Side-chain replacements in a nanobody against a MaoC-like protein

The target is a MaoC-like domain-containing protein from Pseudomonadales.

Target sequence: MSLVPITDPNLRESLLGSCYTACKLMDDESVRGFAEISGDTNPIHLDDDYASESRYKKRIAHGLLSASLFSGIFGTQFPGAGCVYAEQSLVFKRPVYIGDEVVATAELVSIDDSGQSLEFDTRCEVKGRRVLEGRAKVFIPKQR

Starting nanobody sequence: EVQLVESGGGLVQAGGSLRLSCVASGITFGDSANAWYRQPPGNERDWVATIAGDTARYADSVKGRFTVSRDNAKNTLYLQMNSLEPEDTATYYCWDYQYNIWGQGTLVTVSS

Computed backbone of the complex, before any changes:
């Protein structure tokens, strides 16, 4: 059993505009954990005194930590196991502070005629305001 | 193993209602995509409704009369069918996108 290309035109049409969400509280533990696994130990993320002197005035979460939620959506919700996360553009709009809850949304905006190439509008919000946005391309391989 | 089992079909008079259920075993319905299809006697399998994420979509022939829903706690997909017409007569199948599996179907017969 595995994912298959979405070849039924009615099914393709019915899936356009579908939205998939994930939420994450950007607490201290999460930010420090991401710093460790990514190697991004910039003091703007980790050091209260350094951050207080910055334009942000408080520590901020890594932009890529917020974007990482899209990977969870594609890998576990839709399309799911077997898809290939091929491309992702990102524009960072606003900082995410420690304690903010990020809501990530992937919206399916196109499926090609082969049913293999899916494009998503991807965005993250905090309290309803956009903190990042972009587009993703996700690929469904044909079975051999 | 992984299985989808539809139930709730039967004989109903035109204008009546039925609620179909599709229970999954061996997998858990998530927020992915599920669909209902139907196969009228002597015809090909036609798309009826899709639920994907929080979005529900319907074929024009059933729009306003049918409602698809999903109860992840009960691992069940539903199709509420109201204002049934004789042309709704078909075997109804549920489908899971992620595993690409179909149920065995449940027969709905709408008499005039």
């Amino acid at each position: 059993m595995s994912l298959v290309p979405i070849t039924d035109p009615n099914l393709r049409e019915s899936l356009l505009g579908s939205c998939y969400t994930a939420c994450k509280l950007m607490d201290d533990e999460s930010v420090r954990g991401f710093a460790e696994i990514s190697g991004d130990t910039n003091p703007i993320h980790l050091d209260d005194d350094y951050a207080s002197e910055s334009r942000y005035k408080k520590r901020i979460a890594h932009g890529l930590l917020s974007a990482s939620l899209f990977s969870g959506i594609f890998g576990t919700q839709f399309p799911g196991a077997g898809c290939v996360y091929a491309e992702q553009s990102l524009v960072f709009k606003r900082p995410v502070y420690i304690g903010d809850e990020v809501v990530a949304t992937a919206e399916l905006v196109s499926i090609d005629d082969s049913g293999q190439s899916l494009e998503f509008d991807t965005r993250c919000e905090v309290k309803g305001r956009r903190v990042l946005e972009g587009r993703a391309k996700v690929f469904i391989p044909k079975q051999r | 193993e992984v299985q989808l089992v539809e139930s709730g079909g039967g004989l109903v008079q035109a204008g009546g209602s039925l609620r179909l259920s599709c229970v999954a075993s061996g997998i858990t319905f998530g927020d992915s995509a599920n669909a209902w299809y139907r196969q009228p006697p002597g015809n090909e399998r036609d798309w009826v409704a899709t639920i994907a994420g929080d979005t529900a979509r319907y074929a024009d022939s059933v729009k306003g009369r049918f409602t698809v829903s999903r109860d992840n706690a009960k691992n069940t997909l539903y199709l509420q069918m109201n204002s049934l017409e004789p042309e709704d007569t078909a075997t109804y199948y549920c489908w899971d996108y992620q595993y690409n599996i179909w149920g065995q179907g449940t027969l709905v017969t709408v008499s005039s």

All structures and binding effects here are predictions from computer-built interfaces, not measurements.

The first variant, D31E/Y99A, leaves predicted affinity about the same. In the binder's CDR1, Glu31 only grazes target Tyr20 and Gln77, as Asp31 does. In CDR3, Ala99 still rests against target Met1, suggesting that the tyrosine ring is dispensable. The starting design remains the incumbent, the best so far and the basis for the next variant.

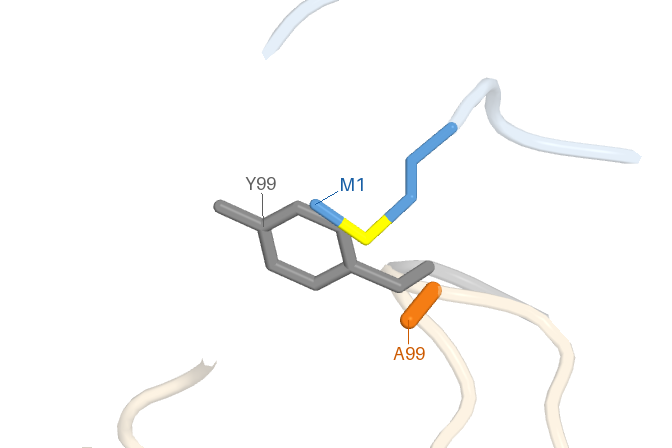
Y99A beside target Met1, with the old side chain gray, the new one orange and target residues blue. The close-ups each come from a single predicted structure, whose polar contacts are dashed; the text follows the consensus of the predictions, so the two can differ.

With T55Q/Y99G, predicted affinity increases greatly. In CDR2, Gln55 keeps the threonine's contact with target Ser18 and adds hydrogen bonds to the backbone of target Ser14 and Leu16. Gly99 merely brushes the target's N-terminus. The longer reach of the glutamine amide is a plausible source of the gain, though neither replacement is tested alone. Both are carried forward.

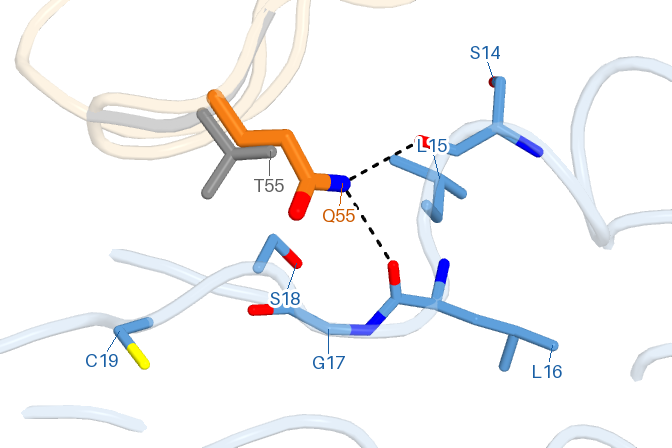
T55Q beside target residues Ser14 through Cys19.

G53D/Y97K/N100G sharply decreases predicted affinity. No reliable pose emerges, so only the old contacts offer clues. In CDR3, Tyr97 lies against target Leu3, Ile6, Phe78 and Pro79, a hydrophobic patch that probably suits a charged lysine poorly. Glycine also removes the Asn100 side chain next to target Val4, while Asp53 puts a charge in CDR2 near target Cys19 and Tyr20.

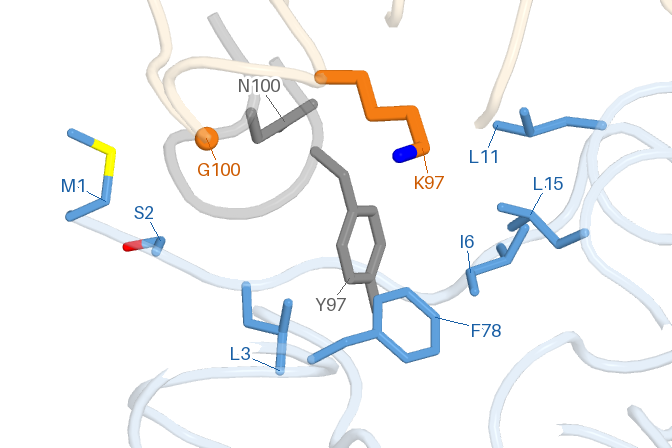
Y97K and N100G with target residues including Leu3, Ile6 and Phe78.

For T50L/A52Y, both in CDR2, the decrease in predicted affinity is also large. This variant cannot be placed confidently on the target. In the incumbent, Thr50 hydrogen-bonds to target Ser14, which a leucine side chain cannot do. Ala52 sits close to target Leu15, Ser18 and Tyr20, where a tyrosine may not fit.

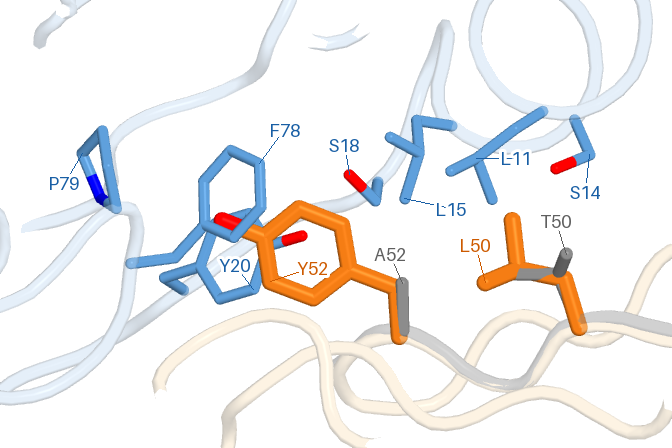
A52Y and T50L laid onto the incumbent's pose, near target Ser14, Leu15, Ser18 and Tyr20.

W95M/Q98Y, in CDR3, makes no appreciable difference to predicted affinity. Met95 meets target Leu11 as the tryptophan does. Gln98 hydrogen-bonds to the backbone of target Thr76 and Gln77, whereas Tyr98 bonds to that of target Ala81 and spreads over target Met1 to Leu3, Gly80 and Ala81. The wider contact brings no net benefit in this pair, and the incumbent stays.

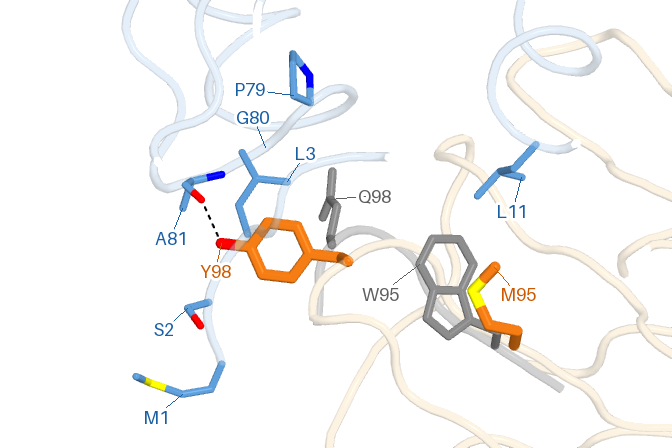
Q98Y and W95M with target residues including Leu3, Leu11, Gly80 and Ala81.

Under A52R/Q55M/G99L, predicted affinity decreases steeply. Without a trustworthy pose, the reasons are inferred. Arginine brings bulk and charge to binder position 52, and methionine lacks the amide with which Gln55 can bond to the target backbone. Leu99 adds a side chain near target Met1, although a tyrosine fits there in the starting design.

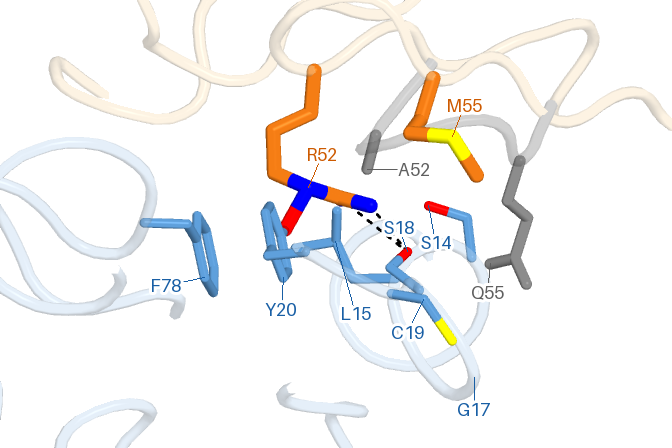
A52R and Q55M with target residues including Ser14, Leu15, Ser18 and Tyr20.

D54S/Y97M increases predicted affinity and becomes the incumbent. Met97 covers the same target residues as the tyrosine, namely Leu3, Ile6, Phe78 and Pro79, and its flexible, nonpolar chain may fit them more comfortably. In CDR2, Asp54 skims target Cys19, while Ser54 has no lasting contact. Removing that charge could also matter, and the contacts do not settle which replacement helps.

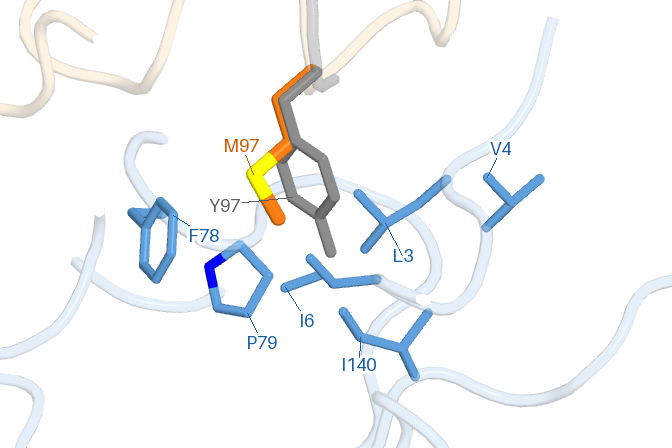
Y97M among target Leu3, Val4, Ile6, Phe78, Pro79 and Ile140.

Next comes A52T/Q98L, with a large decrease in predicted affinity. Thr52 gains contact with target Leu15 and a hydrogen bond to target Tyr20. Leu98 touches target Gly80 and Ala81 and forms a main-chain hydrogen bond with target Leu3, but loses the glutamine's bonds to the backbone of target Thr76 and Gln77. That loss, or crowding by the branched threonine, may outweigh the additions.

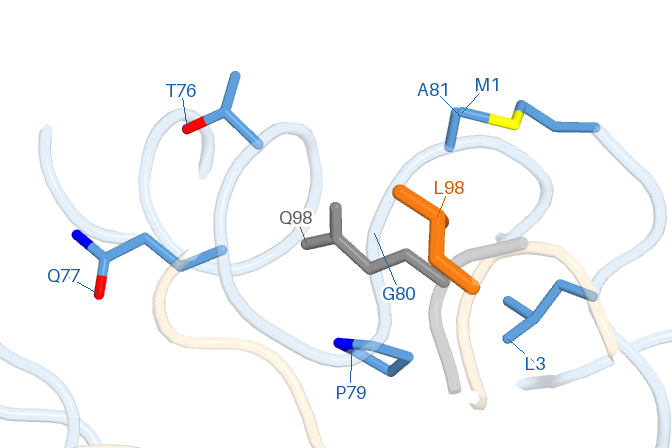
Q98L with target residues including Leu3, Thr76, Gln77, Gly80 and Ala81.

When D31N/G53A/R57K is applied, predicted affinity increases. Asn31 hydrogen-bonds to target Gln77, which the aspartate hardly reaches, and the new methyl group of Ala53 settles against target Tyr20. In CDR2, Lys57 contacts target Ser14 much as the arginine does. The contacts hint at positions 31 and 53, without isolating either. All three replacements enter the incumbent.

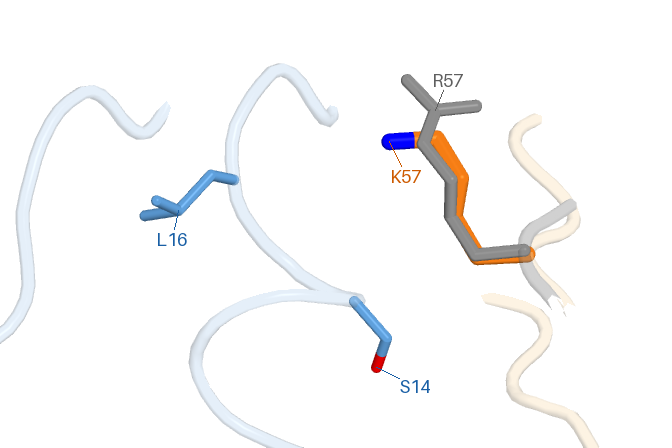
R57K beside target Ser14 and Leu16.

A52E/I101T brings a marked decrease in predicted affinity. Glu52 hydrogen-bonds to target Ser18, but binder Gln55 rearranges, losing its bonds to the backbone of target Ser14 and Ser18 while gaining a different one to Ser18. The glutamate may be competing with its neighbor for space. In CDR3, the smaller Thr101 also gives up most of the isoleucine's contact with target Met1.

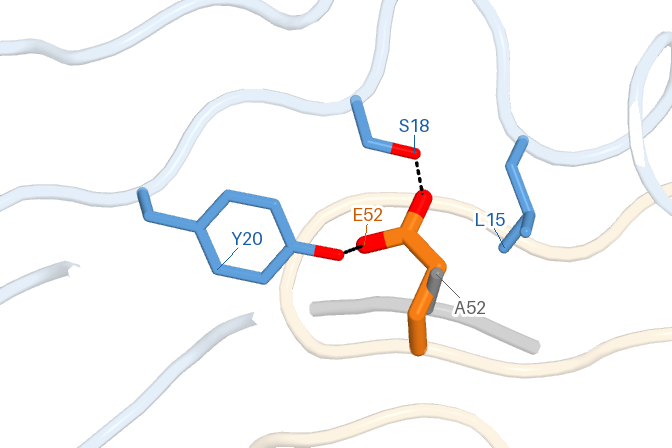
A52E beside target Leu15, Ser18 and Tyr20.

With T50S/K57S/M97V, predicted affinity decreases. Both serines hydrogen-bond to target Ser14, but Ser50 lacks the threonine's packing against target Leu11 and Ser14. Val97 reaches only Phe78 on the target, letting go of Leu3, Ile6 and Pro79. The smaller side chains probably leave too much nonpolar surface uncovered.

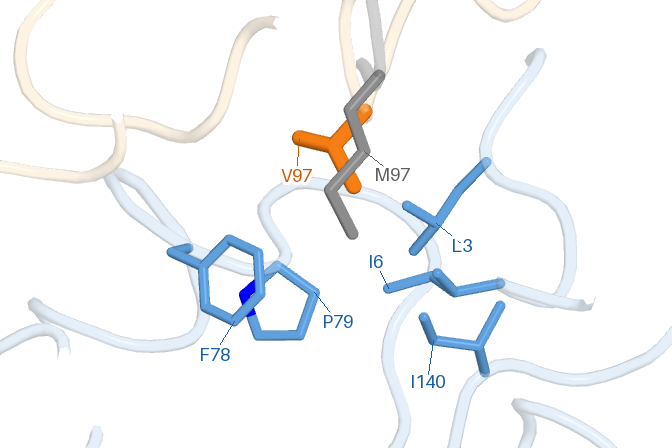
M97V among target Leu3, Ile6, Phe78, Pro79 and Ile140.

The variant T50L/I101K decreases predicted affinity greatly. Leu50 extends to target Leu15 but forfeits the hydrogen bond to target Ser14, and binder Gln55 loses its bonds to the backbone of target Ser14 and Leu16. Lys101 no longer holds target Met1. Extra hydrophobic contact seems a poor trade for the polar network around CDR2, though the lysine may share the blame.

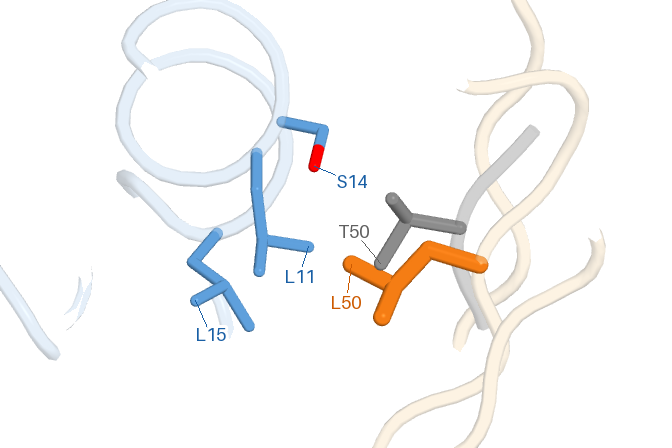
T50L beside target Leu11, Ser14 and Leu15.

After A35M/Q98F, predicted affinity shows a large decrease. In CDR1, Met35 presses on target Leu11, which the alanine scarcely meets. Phe98 lies on target Gly80 and Ala81 but loses the glutamine's hydrogen bonds to the backbone of target Leu3, Gln77 and Pro79. The earlier Tyr98 variant was tolerated, so the missing polar group or the bulk at position 35 is a likelier cause than the ring itself.

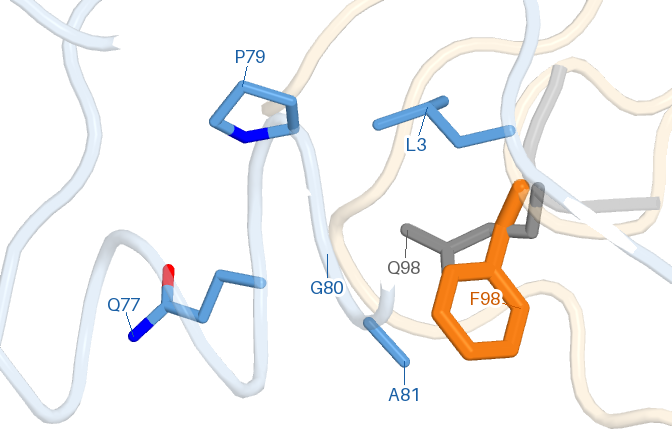
Q98F with target Leu3, Gln77, Pro79, Gly80 and Ala81.

N31D/N100L decreases predicted affinity. Returning to Asp31 removes the hydrogen bond to target Gln77, consistent with a preference for the neutral amide there. Leu100 loses the asparagine's contact with target Val4 and only grazes target Met1. Either loss could contribute.

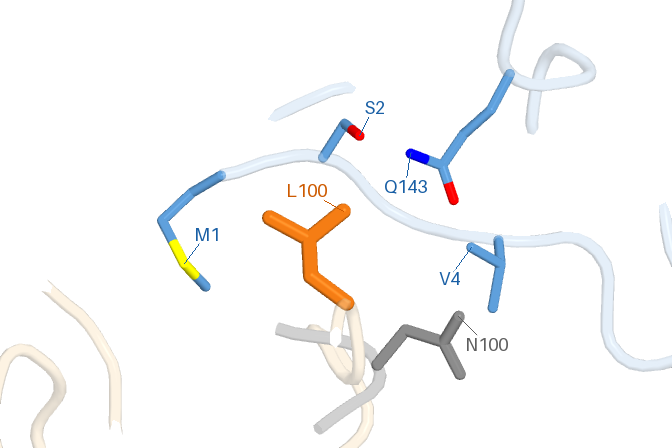
N100L near target Met1, Ser2, Val4 and Gln143.

With A33L/A52L, predicted affinity decreases sharply. Both leucines make more contact than the alanines: Leu33 in CDR1 with target Leu15 and Phe78, and Leu52 with target Tyr20 and Phe78. However, binder Asn31 and Thr50 lose their respective hydrogen bonds to target Gln77 and Ser14, suggesting that the added bulk pushes polar partners apart.

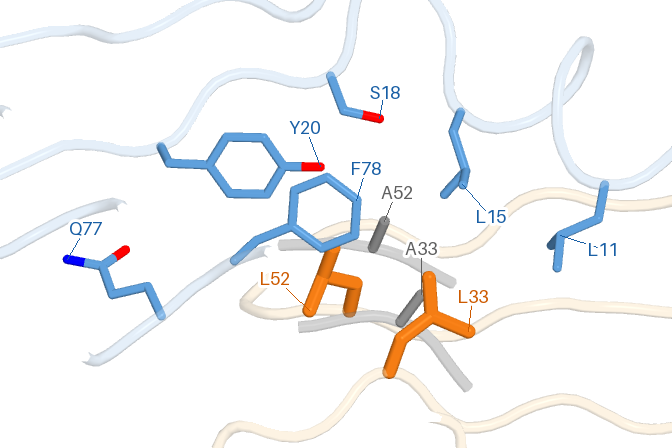
A52L and A33L with target residues including Leu15, Tyr20 and Phe78.

The best design overall is therefore D31N/G53A/D54S/T55Q/R57K/Y97M/Y99G. Its interface is modelled with confidence, and its predicted affinity is far above that of the start.

Final nanobody sequence: EVQLVESGGGLVQAGGSLRLSCVASGITFGNSANAWYRQPPGNERDWVATIAASQAKYADSVKGRFTVSRDNAKNTLYLQMNSLEPEDTATYYCWDMQGNIWGQGTLVTVSS

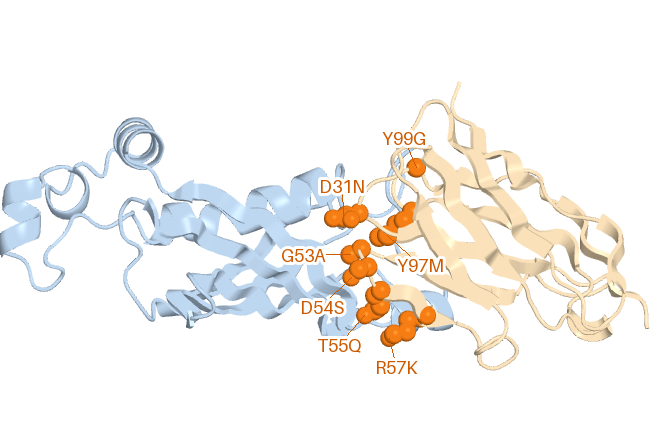
The final complex, with the target pale blue, the binder pale orange and side chains that differ from the start as orange spheres.

Because the replacements come in groups, the preferences of single positions remain inferences. Along target Ser14 to Tyr20, the predictions favor hydrogen-bonding side chains in CDR2: Thr50 for target Ser14 and Gln55 for the target backbone, with a small Ala53 against target Tyr20. Around target Gln77 they favor the amides of binder Asn31 and Gln98. The target patch of Leu3, Ile6, Phe78 and Pro79 is best served by a long, nonpolar residue such as Met97, while binder Asn100 and Ile101 cover target Val4 and Met1. Binder Trp95 rests on target Leu11, and the unvaried framework residues Tyr37 and Trp47 engage target Asp8, Asn10 and Ser14. Binder position 99 appears to need no side chain.

The predictions argue most consistently against enlarging binder Ala52, since every variant that does so fares far worse, whatever the chemistry. They also disfavor leucine at binder position 50, a charged or short residue at 97, a purely nonpolar one at 98 and a polar one at 101. On this target, added bulk tends to lower predicted affinity when it costs existing hydrogen bonds.